The target is a helix-turn-helix protein from Eubacteriales.

Target sequence: MNSEELGKRIKEARLAKKMTQSELVGTFITRNMLSRIESGNACPSVKTLEYLAGRLDLPAGSLISDEVQGEEDPDRNAQQLITVKRLYKESDYSACIKAAEKLIGSEFEDEGQAITARCCIALSEKAMNSGDKAAAIKYAKQALELSDKGIYKSREISVDATLKLSEIAGGK

Starting minibinder sequence: MNFEDMSYEEIKKKYKKRFKAYKRVFKVLKKQTGLSDEETAELLKKLFKDDIFDEMIEAFILYILEN

Folding the sequences together gives this model.
Amino acid sequence: MNSEELGKRIKEARLAKKMTQSELVGTFITRNMLSRIESGNACPSVKTLEYLAGRLDLPAGSLISDEVQGEEDPDRNAQQLITVKRLYKESDYSACIKAAEKLIGSEFEDEGQAITARCCIALSEKAMNSGDKAAAIKYAKQALELSDKGIYKSREISVDATLKLSEIAGGK
Amino acid sequence: MNFEDMSYEEIKKKYKKRFKAYKRVFKVLKKQTGLSDEETAELLKKLFKDDIFDEMIEAFILYILEN
Repeated sequence: MNSEELGKRIKEARLAKKMTQSELVGTFITRNMLSRIESGNACPSVKTLEYLAGRLDLPAGSLISDEVQGEEDPDRNAQQLITVKRLYKESDYSACIKAAEKLIGSEFEDEGQAITARCCIALSEKAMNSGDKAAAIKYAKQALELSDKGIYKSREISVDATLKLSEIAGGK
Repeated sequence: MNFEDMSYEEIKKKYKKRFKAYKRVFKVLKKQTGLSDEETAELLKKLFKDDIFDEMIEAFILYILEN
């Protein structure tokens, strides 16, 4: 989440409570600074976010997400890749796929695609074992598509996905 | 041989920009753990140990420890 999205959330929450900018800031920051924050032209500190969340009766986490770090954080994509790999190692494949979506367009897009393909193979197998053929087909098709993308193309994943689709079509 | 029989030097040249990206992953892990360079490299290898990334990660480990 960037400063524009954060500012939008703050503005929407303030308007939902029918507060003016002056009413929200009190004496903690200037009204002009809040205006810049809401328009995405300034990034608030953690202390400022905690103050605003308290005044808006929001949970501290709703404004202070793990995405509160600014657009200038050079480590954001690296941290996201580490998160994706940890989720994969924990076999939390659905969460892993969701986390890997944040790597699209980044320098780690190819890594996210390769990990997602592996997650899809695992979810397809799990769906087959539980009798959910529709989900098994969905994941196998996604794995097959992803297996041919980027620098981590995998004939092994492509074959595995194809065999799963063939088994579903030919069996019960 | 990774990526259709490429040597380490061929991988290093072809994927130099990607190795710089992986160096940032290495630095994040080191900052989070306080480990030495050698220990951080081992952690990175364990985290990424799967048949998708083995050759790339091994080539990167040689790159980062080369200095």

All structures and outcomes here come from computation, not measurement.

The first candidate changes E to Y at position 4 and Y to W at position 22. With these changes, predicted binding comes out stronger than for the starting design. Position 4, in a loop, makes no lasting contact either way. In helix 1, the binder's Y22 lies against target F108 and E111 and hydrogen bonds to E111 and Y152. W22 keeps the E111 bond, gives up F108 and Y152, and reaches the target's L81. The larger ring may suit this partly nonpolar spot, though neither change is tested alone. Both carry forward.

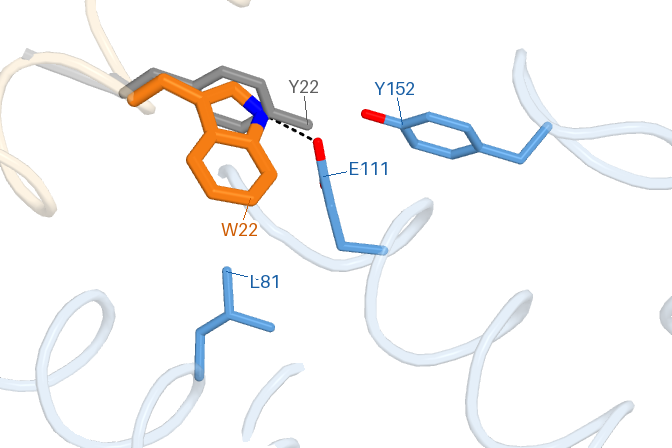
Y to W at position 22 near target L81, E111 and Y152, with the old side chain gray, the new one orange and target residues blue. Here and below, any dashes link polar atoms that lie close in one sampled model; the text goes by what most predictions agree on, which may be fewer bonds.

The next candidate changes A to D at position 21, in helix 1. In this binder, the change does not appreciably alter predicted binding. Both side chains rest against the target's loop residues E107 and F108. D21 brings a negative charge close to E107, which seems tolerated, but alanine stays.

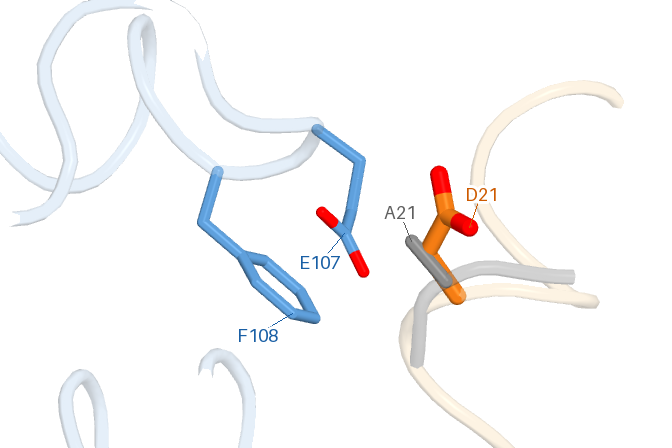
A to D at position 21, beside target E107 and F108.

With D to L installed at loop position 51, the binder is expected to prove inferior to the best design so far. D51 forms a salt bridge with the target's R118. Leucine instead settles against target E111, A114, I115 and Y152, and the binder shifts, with helix 1 losing its links to target I151, E107 and Q79. The new nonpolar contact apparently does not repay the lost charge pair and the displacement.

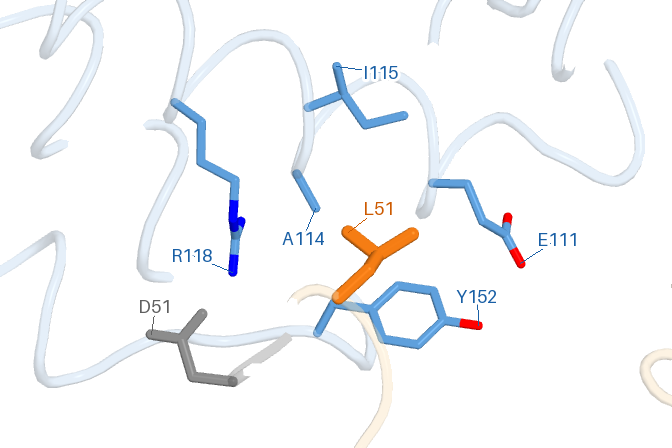
D to L at position 51, with target E111, A114, I115, R118 and Y152.

With R to E at position 24, in helix 1, modelled binding comes out weaker than for the best design so far. R24 lies against the target's A78, whereas E24 loses that contact and sits near the target's D75. Repulsion between the two acidic groups is a likely cause.

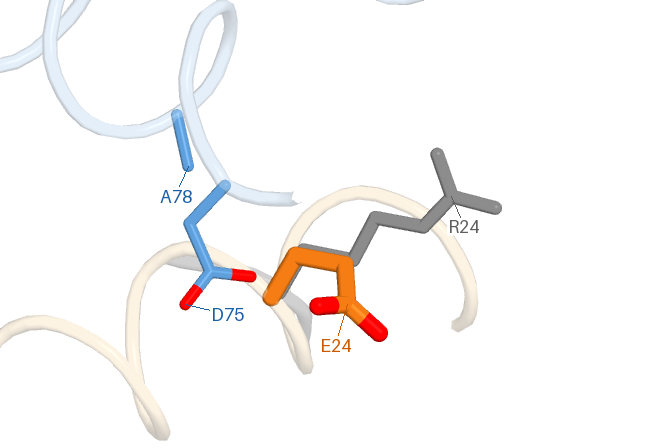
R to E at position 24, near target D75 and A78.

Another candidate changes K to E at position 46 and F to Q at position 48, both in helix 2. In this binder, the pair sharply reduces predicted binding. E46 replaces a backbone hydrogen bond to the target's K89 with a salt bridge. F48 covers target L81, I82 and K85, but Q48 only grazes K85, and the binder moves. Taking an aromatic ring off a hydrophobic patch is the more plausible cost, although the two effects cannot be separated.

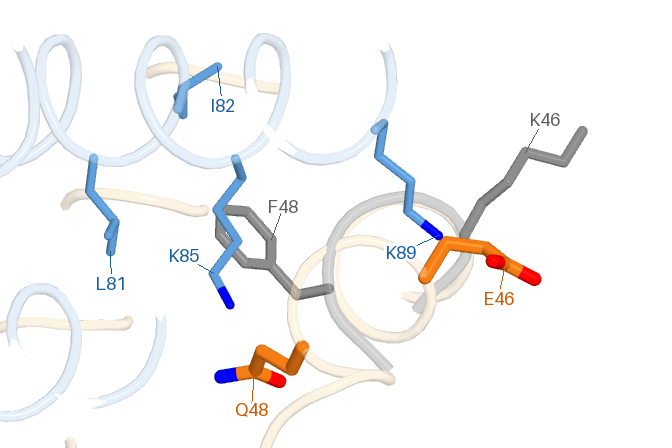
K to E at position 46 and F to Q at position 48, with target L81, I82, K85 and K89.

With R to M at position 18 and V to I at position 28, both in helix 1, the binder is predicted to prove inferior. R18 hydrogen bonds to the backbone of target E107, pairs with E111 and leans on I151. Uncharged M18 makes only faint contact. I28 adds target A78 and Q79 to valine's contacts with D75 and I82. Either the lost polar bonds or the extra bulk could be responsible.

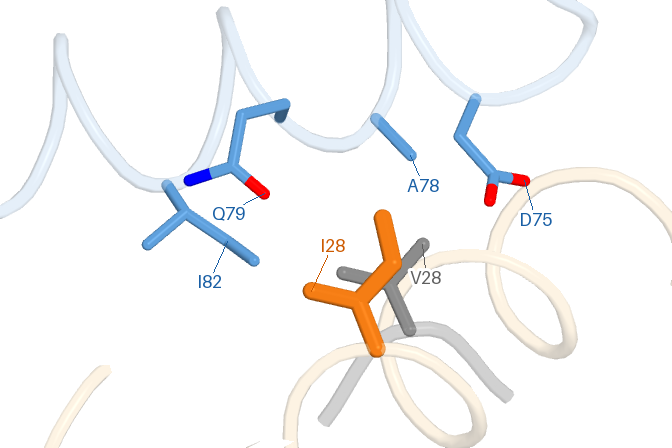
V to I at position 28, with target D75, A78, Q79 and I82.

With V to T at position 28 and L to M at position 47, in helix 2, computed binding comes out weaker than for the best design so far. Threonine is about valine's size but more polar, and it loosens the contact with target D75 and I82. M47, like leucine, only brushes the target, while the binder's neighboring F48 loses touch with I82. Poorer coverage of I82 may explain the decline.

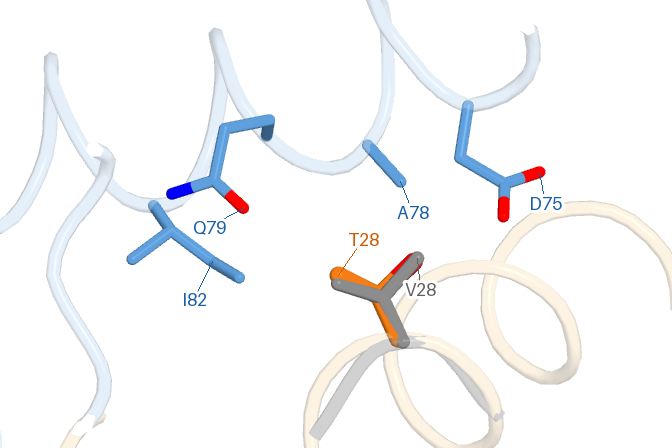
V to T at position 28, with target D75, A78, Q79 and I82.

The following candidate changes F to L at loop position 53. In this binder, the change reduces predicted binding. F53 spans the target's E111, I115 and Y152, and the smaller leucine no longer reaches I115. New salt bridges from the binder's D50 and D51 to target K89 and K85 do not make up the difference, suggesting that filling this site matters more.

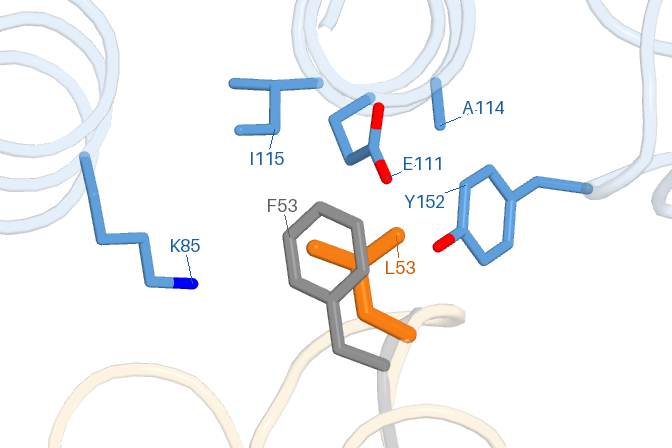
F to L at position 53, with target K85, E111, A114, I115 and Y152.

With M to S installed at position 1, the binder is expected to prove equivalent to the best design so far. Neither residue at this loop end holds a lasting contact with the target in this comparison, which fits the result. Methionine stays.

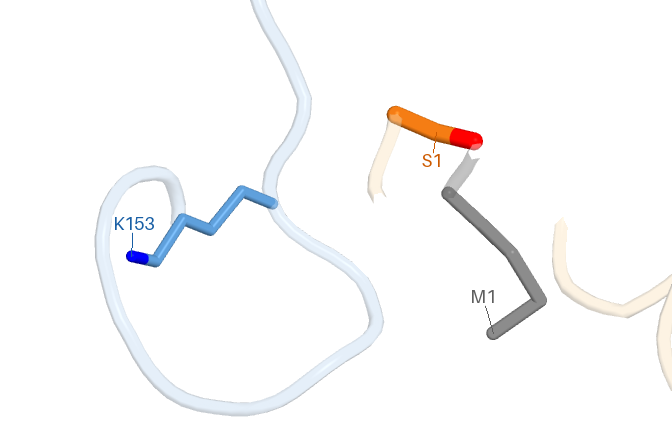
M to S at position 1, with target K153.

With F to V at position 53, predicted binding comes out weaker than for the best design so far. Valine keeps the target's Y152 but gives up E111 and I115. The binder shifts, and helix 2 loses contacts with target I82 and K89. As with leucine, hydrophobicity alone seems insufficient without the reach of the ring.

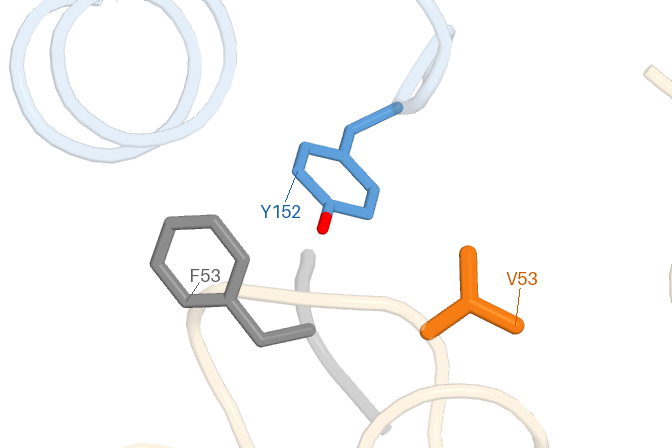
F to V at position 53, beside target Y152.

A further candidate changes R to A at position 18 and R to Y at position 24. In this binder, the pair leaves modelled binding about the same and is not kept. A18 gives up arginine's bonds to target E107 and E111, while Y24 trades contact with target A78 for P74. The contacts do not explain why this costs so little. The tyrosine may compensate, or R18 may contribute less than its bonds suggest.

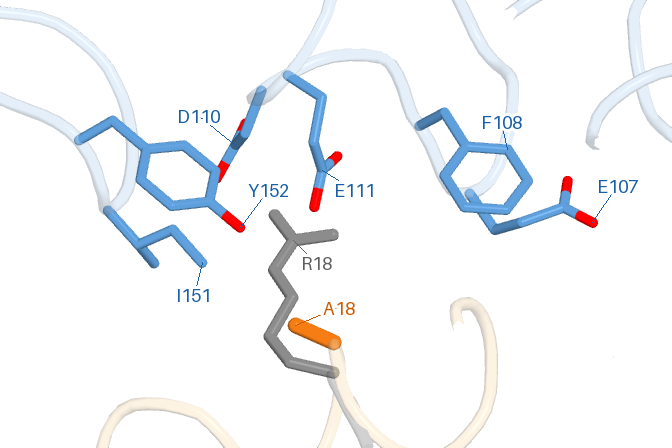
R to A at position 18, with target E107, F108, D110, E111, I151 and Y152.

With L to D installed at position 29, in helix 1, the binder is predicted to prove far inferior. L29 sits against the target's I82, whereas D29 finds no lasting partner. The binder shifts, losing the contacts of its R18 with target I151 and its A21 with target E107 and F108. A charge at this hydrophobic position probably unseats the helix.

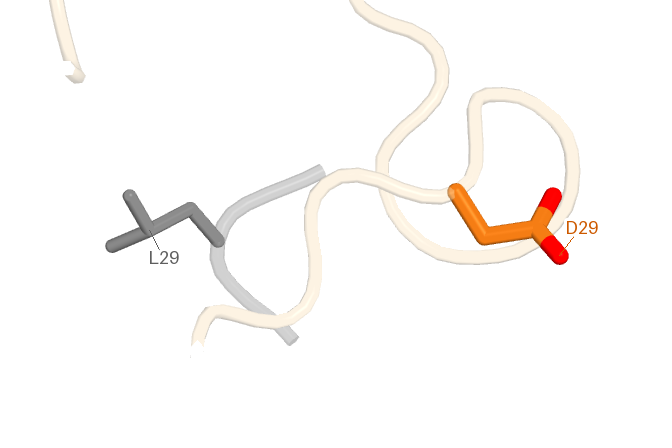
L to D at position 29, with no target residue close enough to be drawn.

With L to M at position 47, this time alone, computed binding comes out weaker than for the best design so far. Both residues skim target K85 and K89, and methionine also grazes I82. The binder's F48 again loses I82, so methionine may disturb its neighbor. Since this change is costly by itself, the earlier decline cannot be pinned on threonine at position 28.

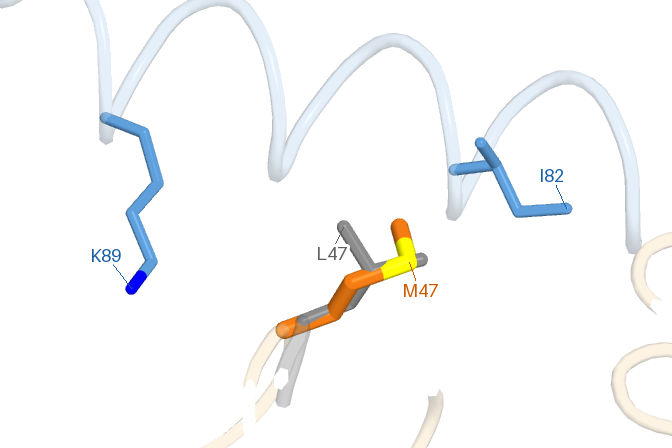
L to M at position 47, near target I82 and K89.

The next candidate changes A to S at position 21. In this binder, the change does not noticeably alter predicted binding. Serine touches target E107 and F108 just as alanine does. Together with the aspartate result, this suggests that small polar residues are accepted here without benefit, and alanine stays.

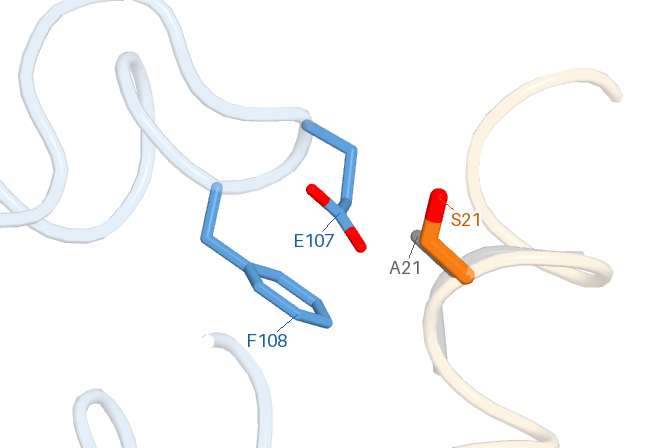
A to S at position 21, beside target E107 and F108.

With R to K installed at position 18, the binder is expected to prove superior to the best design so far. Lysine preserves the hydrogen bond to the target's E107 backbone, the salt bridge with E111 and the contact with I151, and it also lies against E111. Its slimmer tip may fit this acidic spot better, though such similar contacts explain the gain only partly. K18 carries forward.

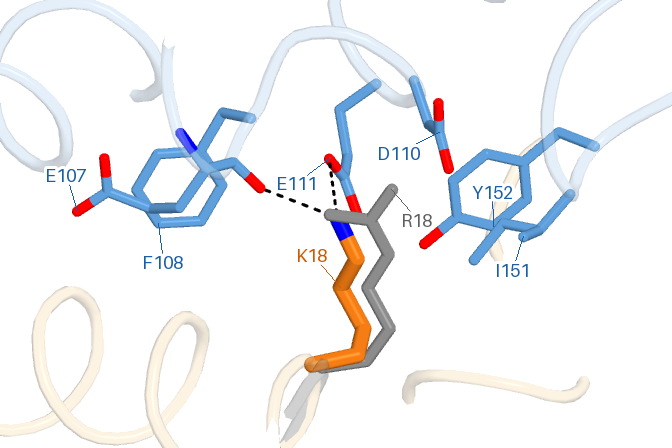
R to K at position 18, with target E107, F108, D110, E111, I151 and Y152.

With N to Y at loop position 2, predicted binding comes out about equal to the best design so far, which now includes K18. N2 has no lasting target contact, and Y2 merely brushes the target's K153, probably too lightly to matter. Asparagine stays.

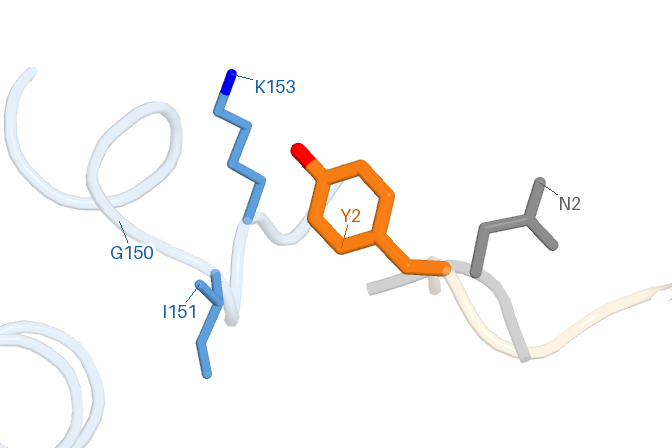
N to Y at position 2, near target G150, I151 and K153.

The best design overall carries E to Y at position 4, R to K at position 18 and Y to W at position 22. It is predicted to bind far better than the start, with a confidently modelled interface.

Final sequence: MNFYDMSYEEIKKKYKKKFKAWKRVFKVLKKQTGLSDEETAELLKKLFKDDIFDEMIEAFILYILEN

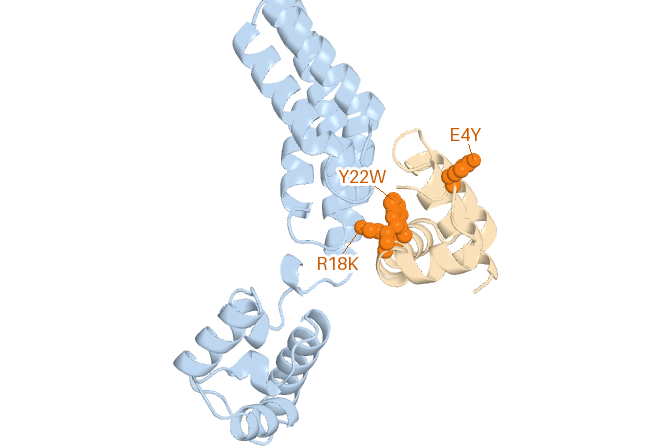
The final complex, with the target pale blue, the binder pale orange and side chains that differ from the start as orange spheres.

The predictions favor a binder that covers two nonpolar areas of this target. Around target A78, L81 and I82, the binder supplies V25, V28, L29 and F48, with the clearest evidence for a hydrophobic residue at position 29. At target I115 and Y152, the binder's F53 does better than smaller aliphatic residues. Between these areas, the binder's W22 reaches target L81 while bonding to E111, though it shares its credit with Y4.

Around this core, the predictions favor lysine at binder position 18, facing target E107 and E111, arginine over glutamate at position 24 near target D75, and aspartate over leucine at position 51. Binder positions 1, 2 and 21 tolerate the changes tried. The predictions argue against an acid at position 24 or 29, methionine at position 47, a smaller side chain at position 53 and, less certainly, a polar replacement for F48.